# A nanobody against a Botrytis AMP-binding enzyme domain

Target, the AMP-binding enzyme C-terminal domain-containing protein from Botrytis: MERIIAAHPEVAAVLFVGTRRPKGALLVELRNRSEDKDVFLESLWPLVEEENKPVPYIARITRYMILITDEAIPMARSVKGTIERRGTVRLYEQKLDVLSAVHA

Starting nanobody: DVQLVESGGGLVQAGGSLGLSCAASGTSSSINAMGWYRQAPGKQREMVATSTSKGTTLYADSAKGRFTISRDNAKNTVYLQMNSLKPEDTAVYYCNYLQPRRVVFFLEYWGQGTQVTVSS

The site combines a helical stretch of the target, from Leu91 to His103, with helical residues around Asp38 and the loops and strands from Arg63 to Pro74. Both chains are numbered sequentially, without an antibody numbering scheme. All structures and binding effects here come from computation rather than measurement. Each step modifies the incumbent, the best nanobody so far.

## CDR2 and CDR3 along the target helix

Step 1 is L98Y+E108Y in CDR3, where Leu98 packs against target Leu99 and Glu108 forms a salt bridge with target Lys95. The modelled interface is plausibly less stable. No reliable pose emerges; lost charge pairing or added bulk could be responsible.

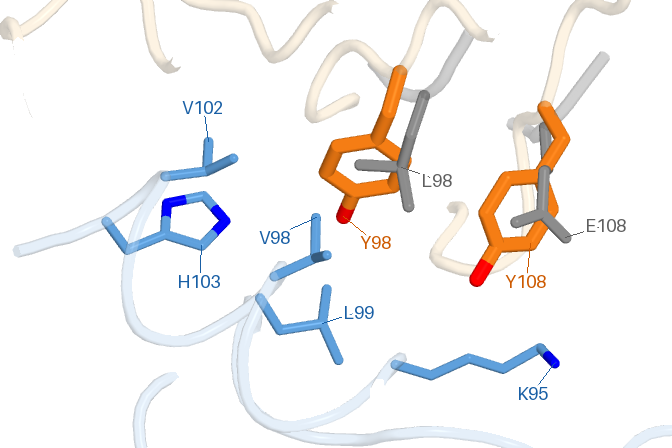
L98Y+E108Y near target Lys95 and Leu99, with old side chains gray, new ones orange and target residues blue. In every panel, a dashed line is a polar contact in that particular model; only those that persist from model to model count as bonds in the text.

Step 2, T50L+K54S, alters CDR2, where Thr50 touches target Val98 and Lys54 hydrogen-bonds to the backbone of target Ala104. Predicted affinity declines from the incumbent's. The pose is uncertain, though serine may be too short to reach Ala104.

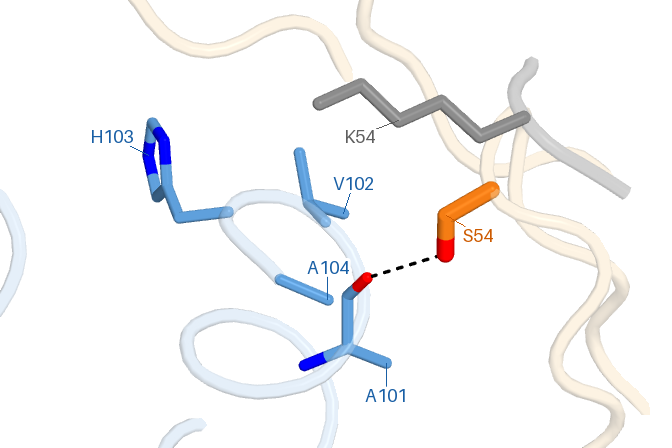
K54S beside target Ala101 through Ala104.

Step 3 is T52S+F105P+F106E. Thr52 contacts target Ala101 and Val102, Phe105 covers target Ile66 through Ile68, and Phe106 meets target Lys95 and Leu99. The combination is predicted to weaken binding. No dependable pose results, perhaps because both aromatic rings are gone.

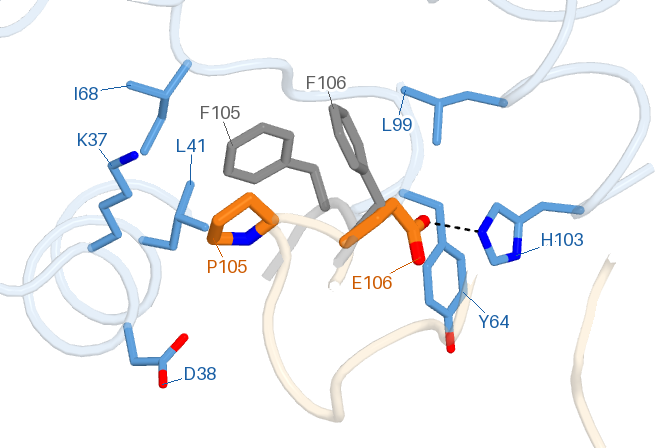
F105P+F106E with target Leu41, Tyr64, Ile68 and Leu99.

Step 4, T50M, lengthens the side chain resting on target Val98. Expected affinity is essentially unchanged. Methionine keeps that contact, its extra length apparently adding nothing.

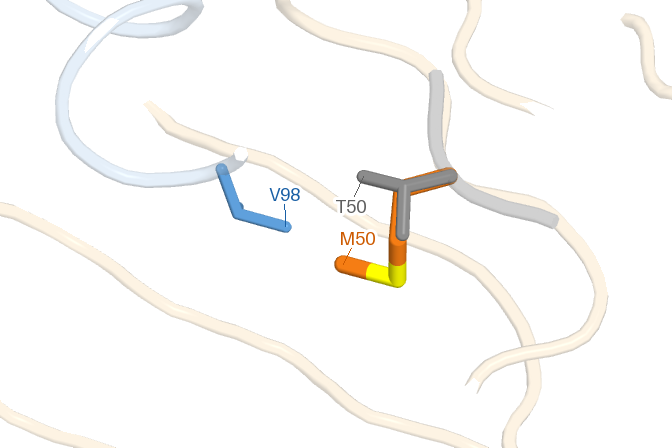
T50M beside target Val98.

Step 5 is A33Y+L98P+F105M. Ala33 in CDR1 grazes target Val98 and Val102, while Leu98 and Phe105 contact target Leu99 and the Ile66 strand, respectively. In the model, the combination hurts binding. It yields no trustworthy pose; crowding by tyrosine and backbone distortion by proline are both possible.

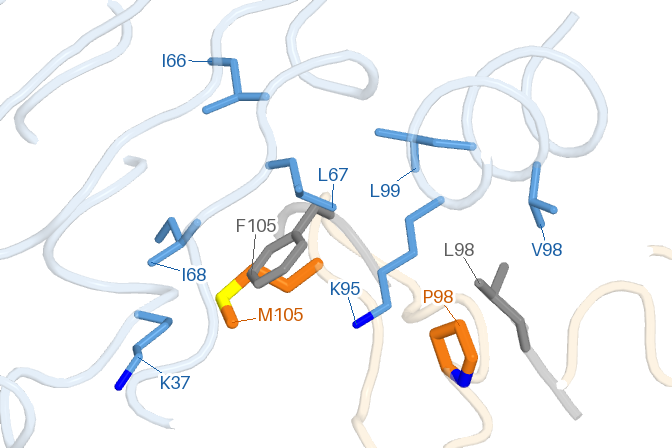
L98P+F105M with target Ile66, Ile68 and Leu99.

Step 6, L58Y+V104I, replaces CDR2's Leu58, against target Val98, and CDR3's Val104, against target Asp38. The modelled interface is plausibly as stable as before. Tyr58 spreads over target Asp97, Val98 and Ala101 and hydrogen-bonds to the Asp97 backbone, but Ile104 only brushes the target. Framework Met47 loses its hydrogen bond to target Gln94, so gains and losses may cancel. The starting nanobody remains the incumbent.

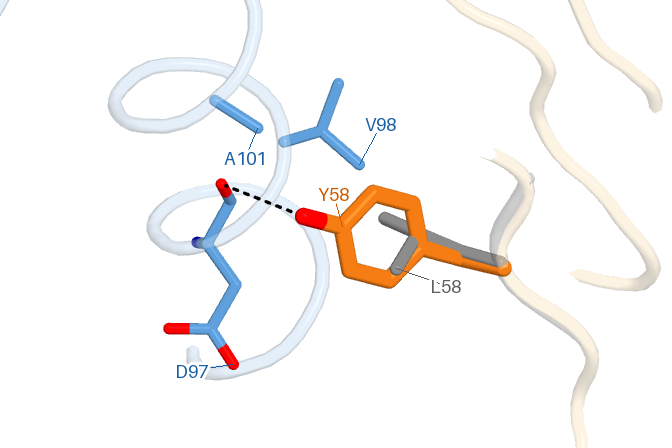
L58Y near target Asp97, Val98 and Ala101, with the old binder laid onto the new pose.

## The loops around target Glu42, Arg63 and Val102

Step 7 is N32S+V103T. Asn32 in CDR1 scarcely reaches target Val102, and Val103 in CDR3 lies against target Asp38. Predicted affinity improves, and this design becomes the incumbent. Ser32 packs against Val102, while Thr103 hydrogen-bonds to target Glu42 and makes a backbone hydrogen bond with target Arg63. A hydroxyl plausibly suits these acidic surroundings better than a methyl, although either substitution could supply the gain.

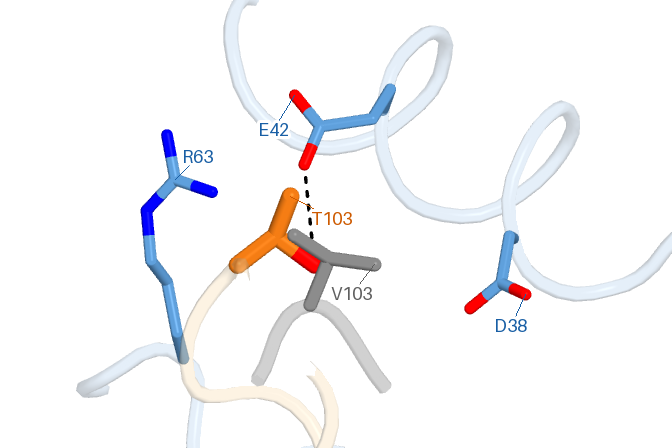
V103T with target Asp38, Glu42 and Arg63.

Step 8, K54H, replaces the lysine that touches and hydrogen-bonds to target Ala104. The substitution makes computed binding weaker. Histidine bonds to the backbone of target Ala101 instead, and Thr103 loses its bond with target Arg63. Lysine's reach seems to matter.

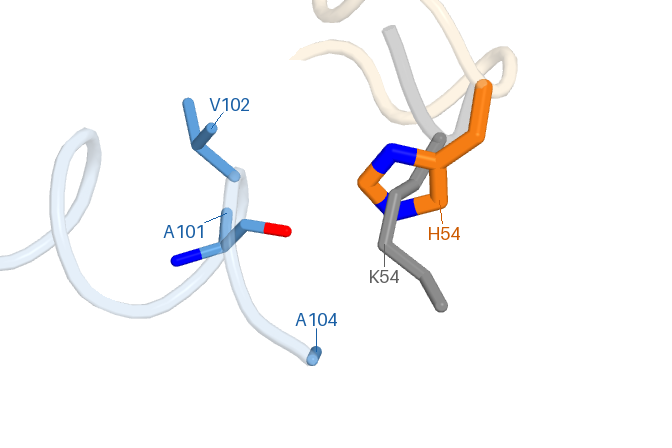
K54H with target Ala101, Val102 and Ala104.

Step 9, F105Y, adds a hydroxyl to the ring now lying against target Leu41 and Arg63. Expected affinity is reduced. Tyrosine retains both contacts, but Thr103 leaves target Glu42 and framework Trp110 leaves target Ile73. The hydroxyl may displace the loop without finding a partner.

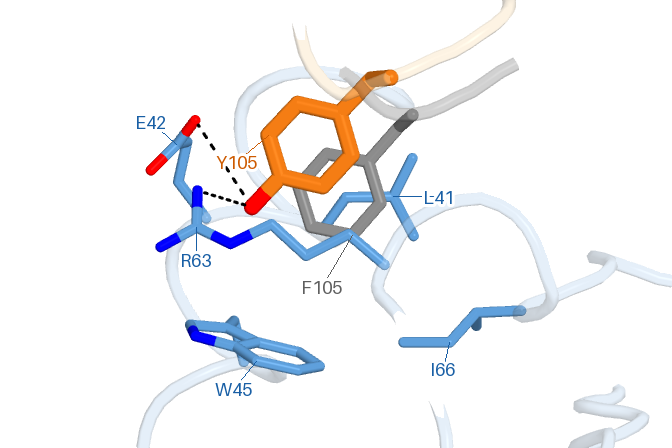
F105Y with target Leu41, Trp45 and Arg63.

Step 10, L107M, changes a CDR3 residue resting against target Lys37. The calculation indicates that it hurts binding. Methionine holds no lasting contact, and Thr103 loses its bonds with target Glu42 and Arg63. Branched leucine may brace the loop better.

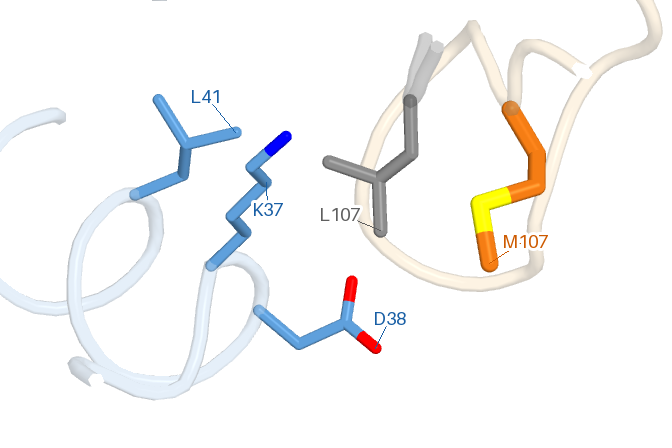
L107M with target Lys37, Asp38 and Leu41.

Step 11 is S32D+T103R+F105P. Ser32 contacts target Val102, Thr103 bonds with target Glu42 and Arg63, and Phe105 meets target Leu41 and Arg63. The predicted interface is plausibly less stable. The pose shifts: Arg103 forms a salt bridge with Glu42, but the nanobody's Arg101 loses its own with target Asp38. Asp32 and Pro105 make only glancing contacts, so the new charge pair apparently cannot offset the losses.

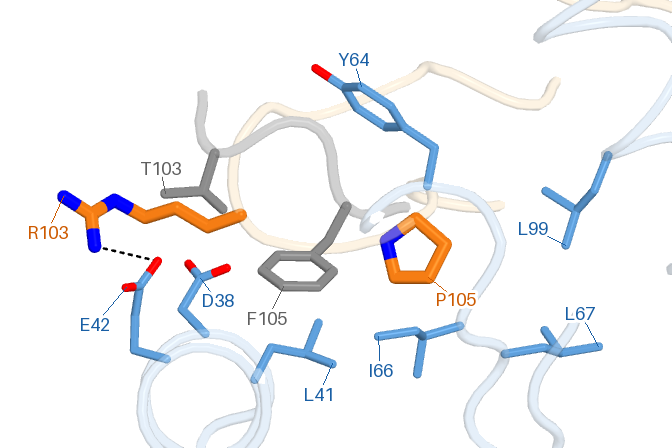
T103R+F105P with target Asp38, Leu41 and Glu42.

Step 12, S32D+F106G, replaces the serine against target Val102 and the ring now among target Tyr64, Leu99 and Val102. Computed affinity falls below the incumbent's. Asp32 hardly reaches Val102 and Gly106 has no stable contact, probably leaving this hydrophobic patch poorly covered.

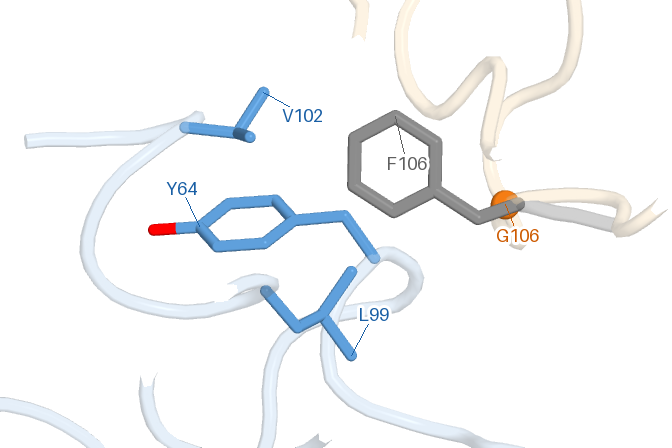
F106G with target Tyr64, Leu99 and Val102.

Step 13 is T52N+F105M, where Thr52 touches target Val102 and Phe105 touches target Leu41 and Arg63. The pair is predicted to make binding much weaker. With no credible pose, contacts cannot explain the size of the drop.

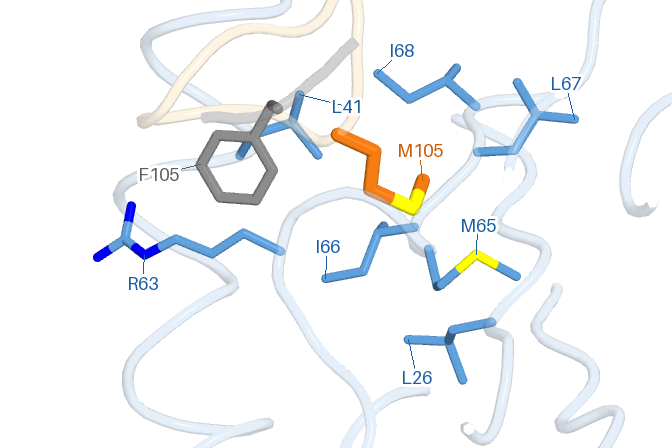
F105M near target Leu41, Arg63 and Ile66, with the variant laid onto the earlier design's pose.

Step 14, S32N+F106S, again changes the serine against target Val102 and the ring against target Tyr64, Leu99 and Val102. Expected affinity is reduced. Asn32 only skims Val102, and Ser106 hydrogen-bonds to the Tyr64 backbone, seemingly a poor exchange for aromatic packing.

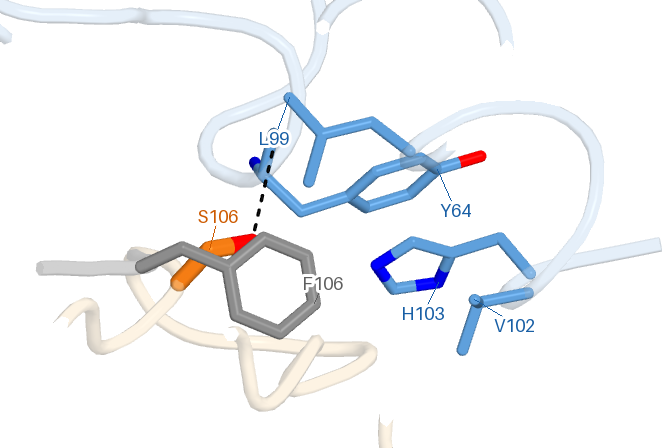
F106S with target Tyr64, Leu99 and Val102.

## The helix rim and the CDR3 backbone

Step 15, I31S, changes a CDR1 residue with no persistent target contact. The model indicates that it helps binding greatly, and this design becomes the incumbent. Ser31 merely grazes target Val102. Elsewhere Leu58, Val104 and Phe105 gain contacts with target Val98, Tyr64 and Trp45, respectively, while Ser32 leaves Val102 and Thr103 loses its hydrogen bond to target Glu42. The benefit is probably indirect, perhaps because a smaller side chain lets the loops settle differently.

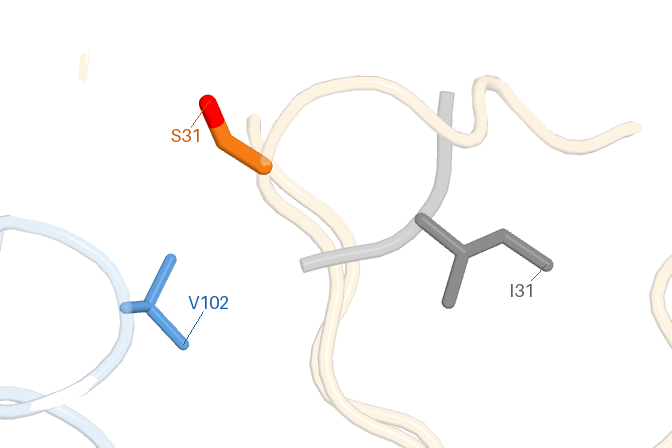
I31S near target Val102, with the old binder laid onto the new pose.

Step 16 is L58Y+P100L+V104P. Leu58 touches target Val98, Pro100 in CDR3 now has no consistent partner, and Val104 contacts target Arg63 and Tyr64. The modelled interface is plausibly more stable, and all three substitutions are carried forward. Tyr58 covers target Asp97 and Val98, and Leu100 reaches target Val102 and His103. Pro104 packs against Arg63 and forms a backbone-to-backbone hydrogen bond with Tyr64. Broader packing and a stiffer loop may both contribute, but no substitution is isolated, and L58Y brought no net gain alongside V104I.

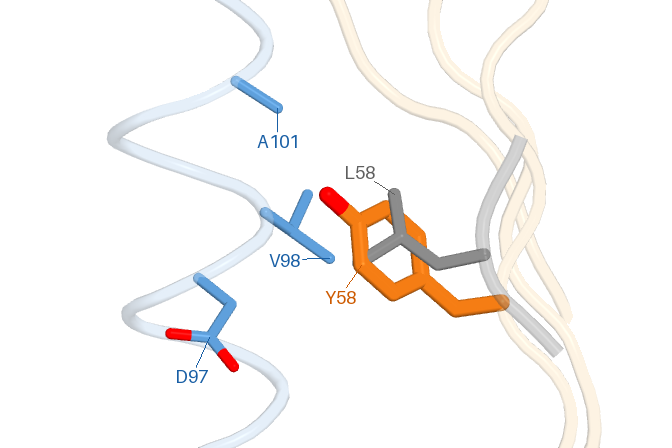
L58Y with target Asp97, Val98 and Ala101.

Step 17, T50S, removes a methyl from the threonine against target Val98. Predicted affinity shows no real departure from the incumbent's, so threonine stays. Serine makes only faint contact, suggesting that this packing contributes little.

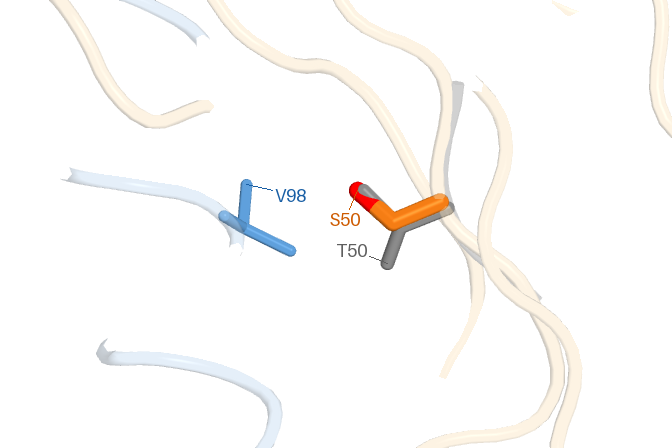
T50S beside target Val98.

## The interface as a whole

The best design carries I31S+N32S+L58Y+P100L+V103T+V104P. It has a confidently modelled interface and is predicted to bind far better than the starting nanobody.

Its sequence is: DVQLVESGGGLVQAGGSLGLSCAASGTSSSSSAMGWYRQAPGKQREMVATSTSKGTTYYADSAKGRFTISRDNAKNTVYLQMNSLKPEDTAVYYCNYLQLRRTPFFLEYWGQGTQVTVSS

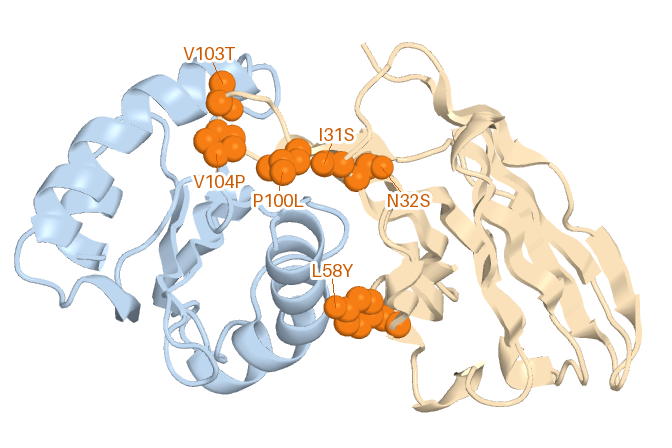
The final complex, with the target pale blue, the binder pale orange and side chains that differ from the start as orange spheres.

The predictions favor hydrophobic coverage of target Val98, Leu99 and Val102, supplied by the nanobody's Tyr58, Leu98, Leu100 and Phe106, with Phe105 against target Leu41 and Trp45. Nanobody Thr103 and Pro104 provide backbone hydrogen bonds with target Arg63 and Tyr64. Around this core, the preferred design keeps Arg101 paired with target Asp38, Glu108 paired with target Lys95, and the long Lys54 reaching target Ala104.

In the nanobody, the predictions also favor small serines at positions 31 and 32, with clearer evidence for 31, while position 50 tolerates serine, threonine or methionine. They argue against histidine at 54, tyrosine at 105 and methionine at 107. Every variant that replaces either phenylalanine at 105 or 106 is predicted to bind more weakly, although most carry other substitutions too.